Tuning a minibinder against a Myxococcales globin

The starting design is a minibinder of 85 residues that lays its first two helices against a mostly helical face of its target, a globin domain-containing protein from a Myxococcales bacterium. Nothing here is measured in a lab: both the structures and the effects of mutations are computed predictions.

Target sequence: MCRPALLLRDTLEVALLDPTFGSAFFERLFTAHPHLRARFVQNSSGAQQKMFAQKLCAVVDGIEDPDVLVREAQAIARTHRGYGATLEMYTWVGDALVETLRVLAADAWSDEAEVAWRAAYDALVRAISEASAA

Starting design: SIKRFADLAESISEGLDKEPSSSELTPIILKRAINFLYRILDELKERAASNGEEVEEAEELGKRIRKIIKKLKRQVKEVEERMAQ

Structure prediction before any mutation:
């Protein structure tokens, strides 16, 4: 496993042990962008928050496999086609995600981990954009 | 270095101390943490084999990690028992 992938795995494992991970993410997103509450009401339930964490695990576990990234991106694109999701919205989600991970990963976090997460997230968004255009 | 592994283990131990009854941590998340800590133990063995100067430090950290794993396994059992009711 390459070092960026190890950084993703290590920081995610620490952050997920905080039981507030999902709620902290959605509260950060909605505090920064309150208009999104209505668009995400069905996705912010407790069950949806647990599903979000599990999807992150799947992406991180398969991050070194391009087929996994494409498959996860295609699933996300299909789910979000009805929302009218934009690249700007994915930027807002990425900012909330990385900040949540930084806070909850605590001493496991580093500048290198942030670079790894930003790179991985940007790769996922590019894959979602490509899947959406097909 | 062994310091990175010590920092990770301490962060996990602190996260477990935050586990209130309202947390609803799933067995999936807890079992992932157990598997993660076993991988760290394997990496510590590799570092101790490669660098004799770190053998005592790696063994001491390994003991702390095994205690955390034991705590995690107890919590998995407790959660699974609640889910079975």
């Amino acid at each position: 496993m390459c070092r960026p992938a190890l950084l993703l795995r290590d920081t995610l494992e620490v952050a997920l042990l905080d039981p507030t991970f999902g709620s902290a993410f959605f509260e950060r997103l909605f505090t920064a962008h309150p208009h999104l509450r209505a668009r995400f009401v069905q996705n912010s339930s407790g069950a949806q928050q647990k599903m979000f964490a599990q999807k992150l695990c799947a992406v991180v576990d398969g991050i070194e496999d391009p087929d996994v990234l494409v498959r996860e991106a295609q699933a996300i694109a299909r789910t979000h086609r009805g929302y009218g999701a934009t690249l700007e919205m994915y930027t807002w989600v990425g900012d909330a995600l990385v900040e949540t991970l930084r806070v909850l990963a605590a001493d496991a976090w580093s500048d290198e981990a942030e670079v790894a997460w930003r790179a991985a997230y940007d790769a996922l968004v590019r894959a979602i954009s490509e899947a959406s255009a097909a | 270095s062994i310091k990175r592994f010590a920092d990770l283990a301490e962060s996990i131990s602190e996260g477990l101390d935050k586990e209130p009854s309202s947390s609803e941590l799933t067995p999936i998340i807890l079992k992932r943490a157990i598997n993660f800590l076993y991988r760290i133990l394997d990496e510590l063995k590799e570092r101790a084999a490669s660098n004799g100067e770190e053998v005592e430090e790696a063994e001491e950290l390994g003991k702390r990690i095994r205690k955390i794993i034991k705590k995690l396994k107890r919590q998995v059992k407790e959660v699974e028992e609640r889910m079975a009711q």

Along binder helix 1, Arg4 forms a salt bridge with target Asp10, while Leu8, Ser11 and Ile12 rest against target Asp10, Val14 and Leu17, respectively. Binder Glu14 lies near target Asp107, and Lys18, in the following loop, pairs with target Asp18. On helix 2, Ile29 and Ala33 meet target Leu17, Arg32 bridges to target Glu13 and Asp61, and Phe36 covers target Arg9, Asp10 and Glu13. Each variant is made from the best design so far, the current lead, and compared with it.

1. What does R4K + L25A do? The variant ranks lower than the starting design and is dropped. Binder Arg4 pairs with target Asp10 beforehand, while Leu25 on helix 2 has no consistent partner. Lysine keeps the charge but lacks arginine's forked tip, which may matter. However, the variant cannot be reliably placed on the target, and neither mutation can be singled out.

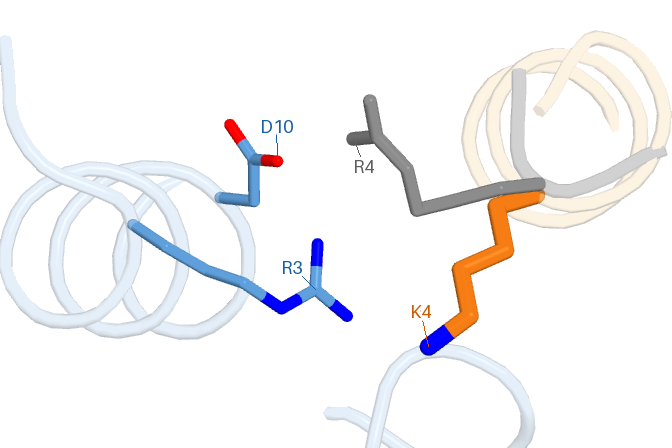
R4K is laid onto the earlier pose near target Arg3 and Asp10, with the old side chain gray, the new one orange and target residues blue. In every panel, a dashed line is a polar contact in that particular model; some don't hold up in repeat predictions, and the text doesn't count them.

2. How does D7R + S11A fare? It is predicted to bind better and becomes the current lead. On binder helix 1, Ala11 meets target Val14 as serine does, and its methyl group plausibly suits that nonpolar neighbor better than a hydroxyl. Position 7 has no stable contact either way, and binder Glu14 is no longer close to target Asp107. Either mutation could be responsible.

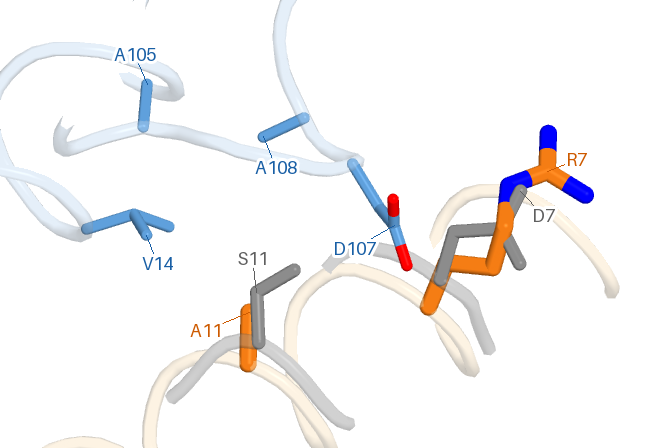
S11A and D7R are shown with target Val14, Ala105, Asp107 and Ala108.

3. What comes of A9V + F36L? The predicted effect is positive, and both mutations are carried forward. Binder position 9 has no lasting target contact before or after. On helix 2, Leu36 keeps phenylalanine's contacts with target Asp10 and Glu13 but not Arg9. The smaller side chain may let the binder settle more comfortably, since its Arg39 now reaches target Leu6 and its Lys18 rests against target Asp18.

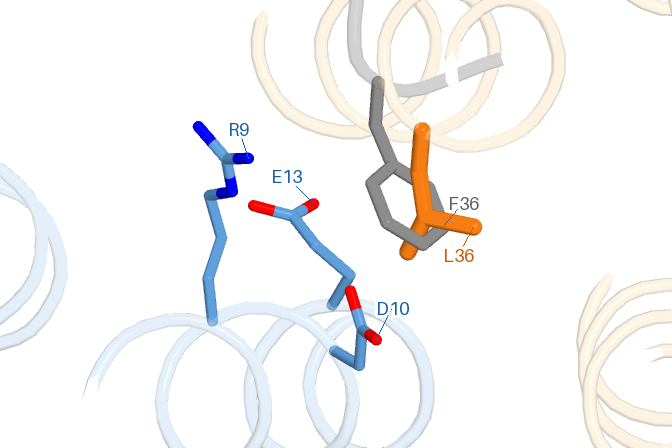
F36L appears beside target Arg9, Asp10 and Glu13.

4. What happens with E14K? This variant ranks higher and takes over as the current lead. Glu14 on binder helix 1 is again facing a like charge, target Asp107, and lysine turns that encounter into a salt bridge. Trading repulsion for attraction is the likely explanation. The bridge from binder Arg4 to target Asp10 also reappears.

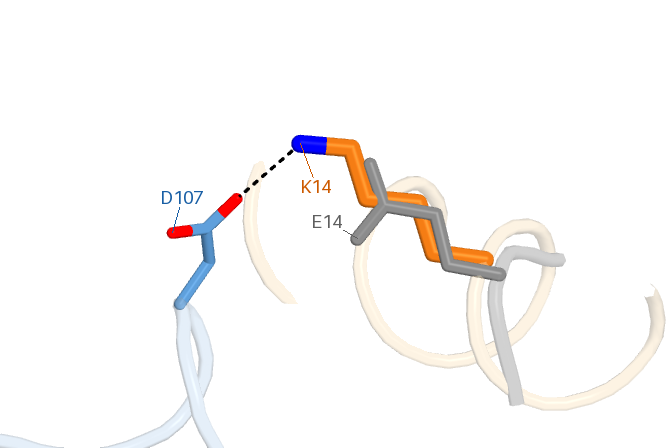
E14K is shown with target Asp107.

5. Where does I12Y + L36K land? It ranks far lower and is discarded. Binder Tyr12 adds target Val14 to isoleucine's contact with Leu17, and Lys36 exchanges leucine's packing for a salt bridge to target Asp10. Binder Arg4 loses its own bridge to that aspartate, so the two positive groups may compete. A tyrosine hydroxyl among nonpolar residues could also be costly.

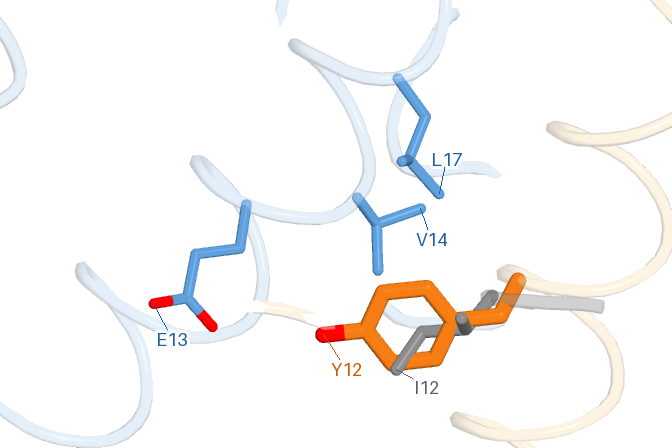
I12Y is drawn with target Glu13, Val14 and Leu17.

6. What is the effect of R32M + L36V? It is predicted to bind much worse, so the current lead stays. In that lead, binder Arg32 lies against target Cys57 and bridges to Glu13 and Asp61. Methionine cannot make those bridges, and valine at 36 has less reach than leucine. Both are plausible costs, though no dependable arrangement of the complex emerges to show the new contacts.

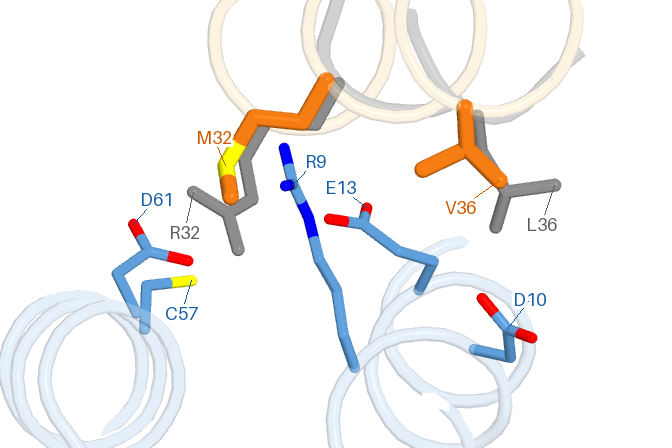
R32M and L36V are laid onto the earlier pose with target Arg9, Asp10, Glu13, Cys57 and Asp61.

7. What does L36F do alone? Its predicted effect is negative, and leucine is retained. The ring regains target Arg9, and a few contacts appear elsewhere, but binder Lys14 loses its bridge to target Asp107 and binder Leu25 leaves target Lys50. The extra bulk may disturb how the binder seats. This reversal suggests that F36L contributes to the gain in variant 3.

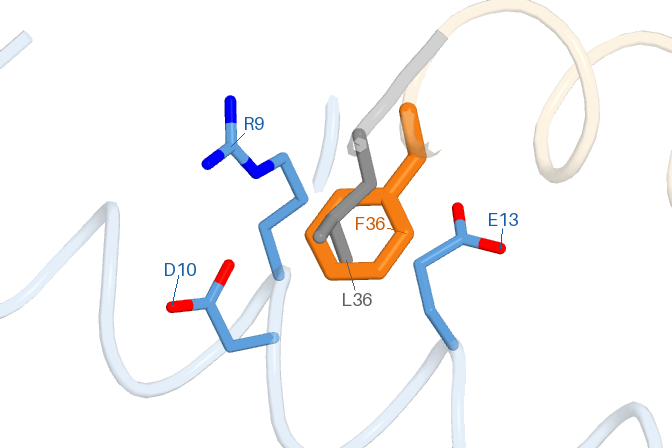
L36F is shown with target Arg9, Asp10 and Glu13.

8. How does R32F compare with the current lead? It ranks far lower and is not kept. The variant finds no reliable position on the target, and a phenyl ring cannot replace arginine's salt bridges to target Glu13 and Asp61. As the only mutation, it marks binder position 32 as important, probably because this acidic spot needs a positive partner.

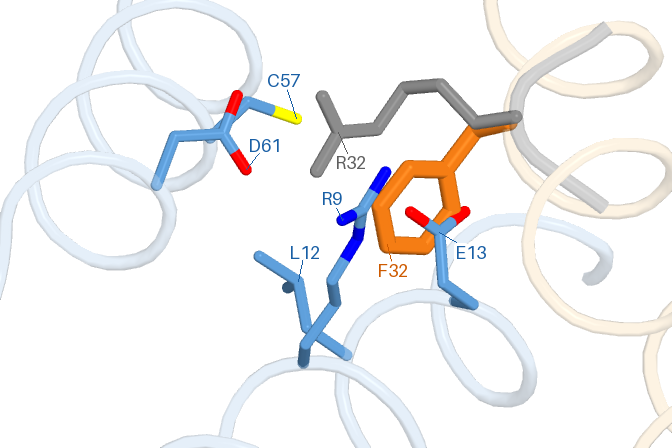
R32F is laid onto the earlier pose among target Arg9, Leu12, Glu13, Cys57 and Asp61.

9. What follows from I12V + L36F? The ranking is about the same, and the current lead stands. Binder Val12 still touches target Leu17, and Phe36 again adds target Arg9. The binder shifts, gaining a salt bridge from its Glu43 to Arg9 and losing one from its Glu24 to target Lys50. Since L36F alone ranks lower, the smaller valine may allow a seating that accommodates the ring.

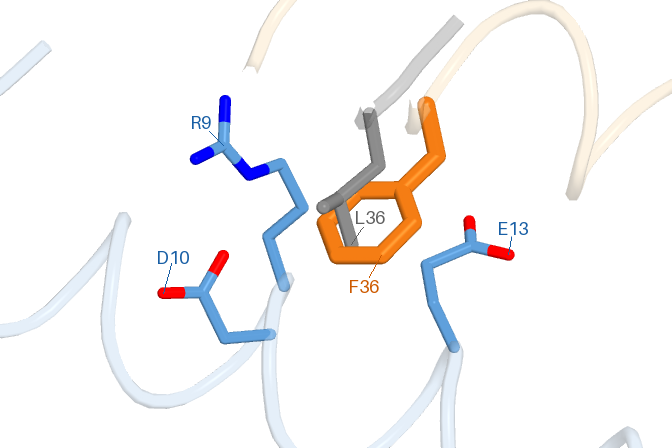
L36F in this variant is drawn with target Arg9, Asp10 and Glu13.

10. What does K18A change? The variant is predicted to bind worse, so lysine remains. Lys18 in the binder's loop leans on target Asp18 and forms a salt bridge with it, whereas alanine holds no contact. Binder Glu24 and Leu25 also let go of target Lys50, suggesting that Lys18 steadies this whole end of the interface.

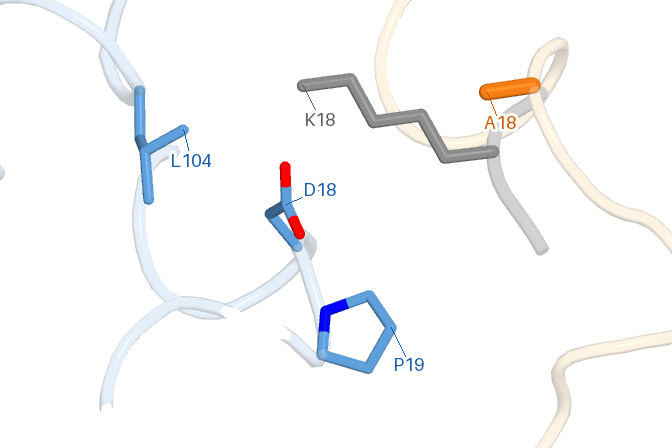
K18A appears with target Asp18, Pro19 and Leu104.

11. How does R7Y + R32K turn out? The predicted effect is strongly negative, and neither mutation is kept. Binder position 7 only grazes target Asp107 with either side chain. Lys32 still touches target Glu13 and Cys57 and bridges to Asp61, but the bridge to Glu13 passes to binder Arg39. Arginine's broader tip may be needed to hold both acids at once, although R7Y could share the blame.

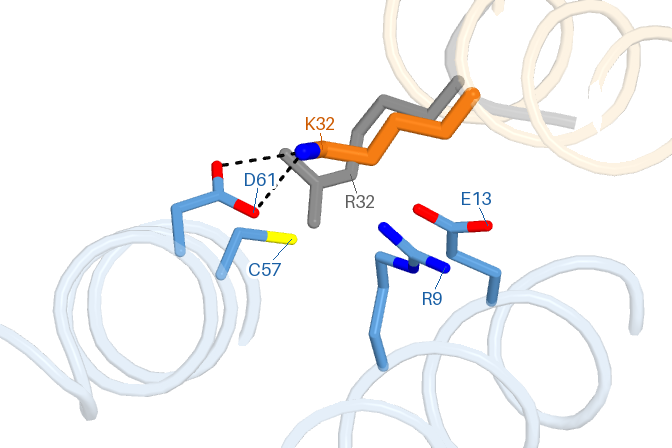
R32K is shown with target Arg9, Glu13, Cys57 and Asp61.

12. What about L25D? Predicted binding is essentially unchanged, and the current lead keeps its leucine. Binder Leu25 touches target Lys50 and Gln54, while aspartate touches only Lys50, without forming a salt bridge. That such different side chains fare alike suggests a tolerant position.

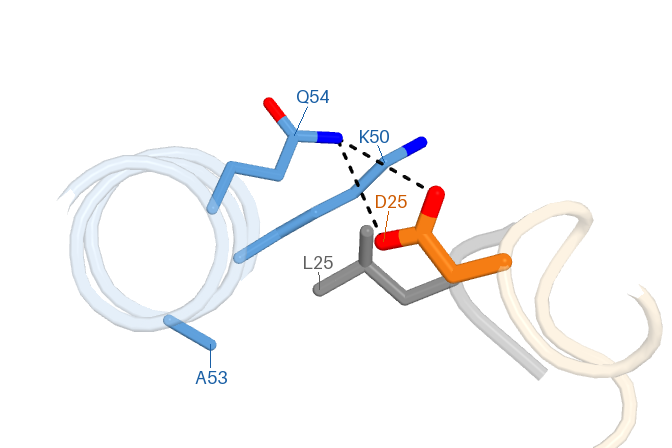
L25D is drawn near target Lys50, Ala53 and Gln54.

13. Where does A11L + L16Y rank? It ranks much lower and is set aside. In the current lead, binder Ala11 sits against target Val14 and Ala108, and Leu16 only brushes target Leu17. Both replacements are larger, and leucine at 11 in particular may push helix 1 away. With two mutations and no trustworthy placement of the variant, that remains a guess.

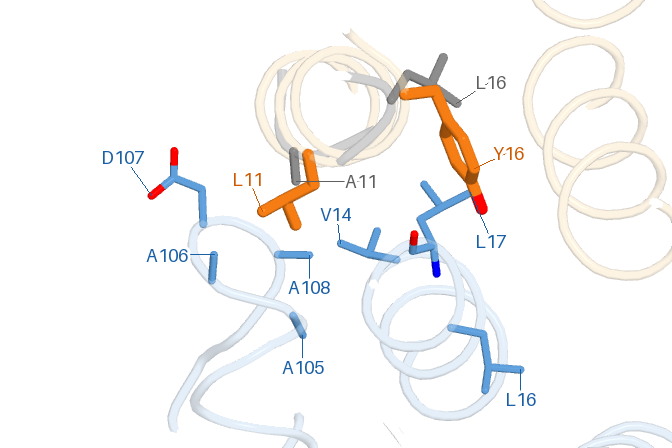
A11L and L16Y are laid onto the earlier pose with target residues including Val14, Leu17, Asp107 and Ala108.

14. What results from R7E + L36R? The variant is predicted to bind far worse and is dropped. Binder Glu7 loses arginine's faint contact with target Asp107. Arg36 bridges to target Asp10 but gives up leucine's contact with Glu13, and binder Arg39 loses target Asp10 and Leu6. As in variant 5, a positive residue at 36 seems to displace an existing bridge, though an acid near Asp107 may also hurt.

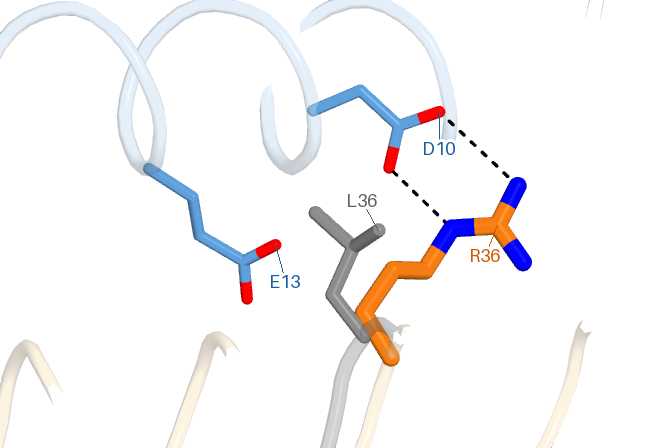
L36R appears with target Asp10 and Glu13.

15. How does L30I fare? It ranks lower, leaving the current lead in place. Leu30 on binder helix 2 just reaches target Leu17, while isoleucine has no regular partner, and binder Arg39 loses target Leu6. These small differences do not clearly explain the result.

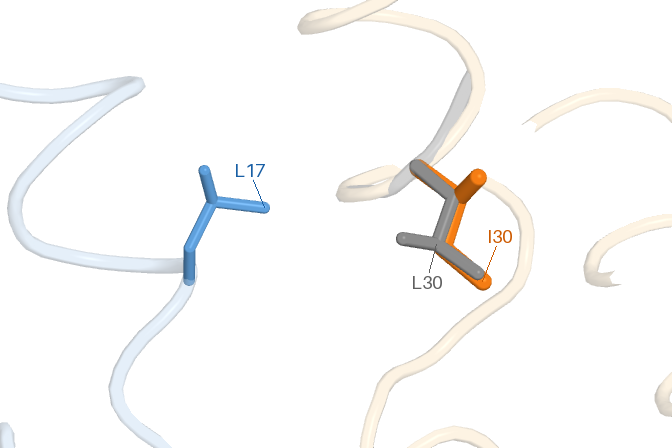
L30I is shown with target Leu17.

16. What does I12F + L16V bring? The predicted effect is positive, making this the current lead. Where binder Ile12 touches only target Leu17, Phe12 spreads across Glu13, Val14 and Leu17. Position 16 stays at the fringe of Leu17. Broader coverage by a nonpolar ring is the likelier cause, though it is not isolated, and the gain comes even as binder Arg39 loses target Leu6 and Asp10.

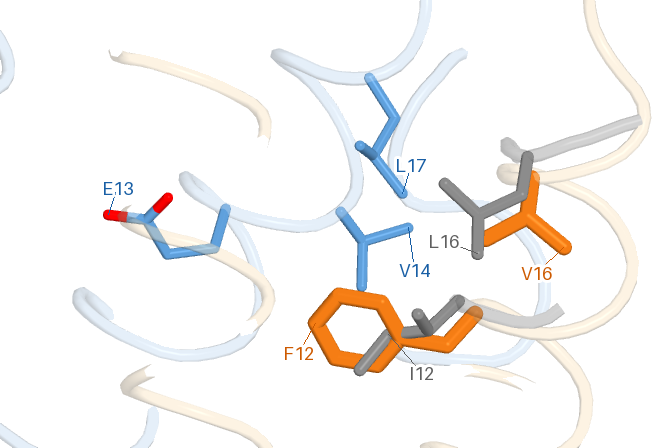
I12F and L16V are drawn with target Glu13, Val14 and Leu17.

17. What happens with D17E + P27V? It is predicted to bind worse and is not adopted. Neither binder position has a settled target contact before or after, yet the binder moves. Its Arg4 switches from target Asp10 to Asp107, and its Leu8 comes off Asp10. The effect seems indirect, perhaps because replacing proline reshapes the start of helix 2.

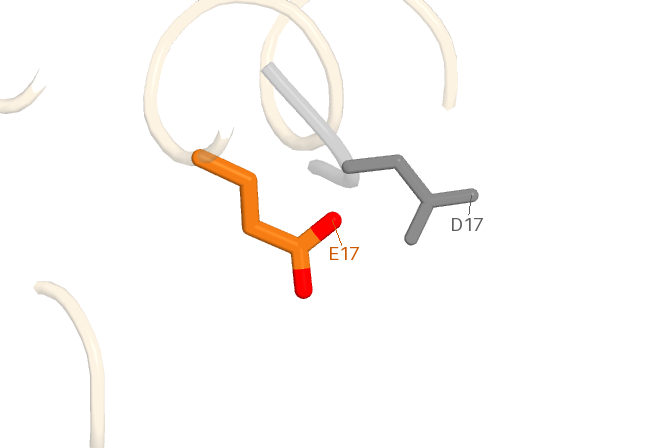
D17E is shown with the old binder laid onto the new pose and no target residue close enough to draw.

The best design overall is variant 16, which carries D7R + A9V + S11A + I12F + E14K + L16V + F36L. It ranks far higher than the start, and its interface is predicted with confidence.

Final design: SIKRFARLVEAFSKGVDKEPSSSELTPIILKRAINLLYRILDELKERAASNGEEVEEAEELGKRIRKIIKKLKRQVKEVEERMAQ

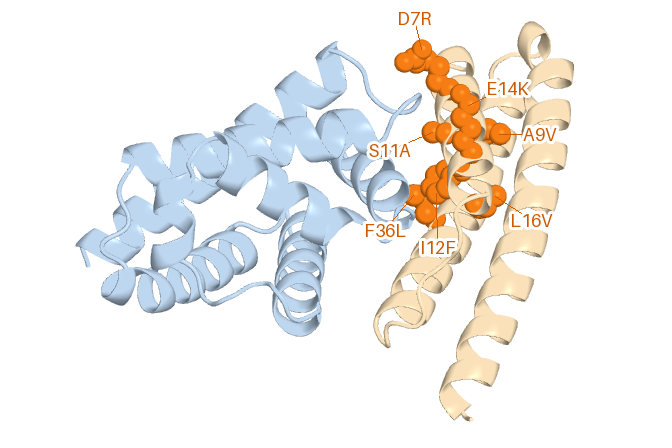
The whole final complex shows the target in pale blue, the binder in pale orange and the side chains that differ from the start as orange spheres.

What does this target want from a binder? The predictions favor nonpolar packing around target Val14, Leu16 and Leu17, surrounded by positive side chains that meet the target's acids. Single mutations support binder Arg32 against target Glu13 and Asp61, Lys14 against Asp107, and Lys18 against Asp18. Binder Arg4 adds a bridge to target Asp10. For packing, the favored binder residues are a small alanine at 11, phenylalanine at 12 and leucine at 36, although the evidence for 11 and 12 comes from paired mutations. Binder Leu8 and Ile29 also touch the target but are untested, and position 25 accepts either leucine or aspartate.

The predictions disfavor replacing binder Arg32, trimming Lys18 to alanine, or putting an acid at 14. Less certainly, they disfavor added bulk at 11 and 16 and a positive charge at 36, where a new salt bridge comes with the loss of an existing one.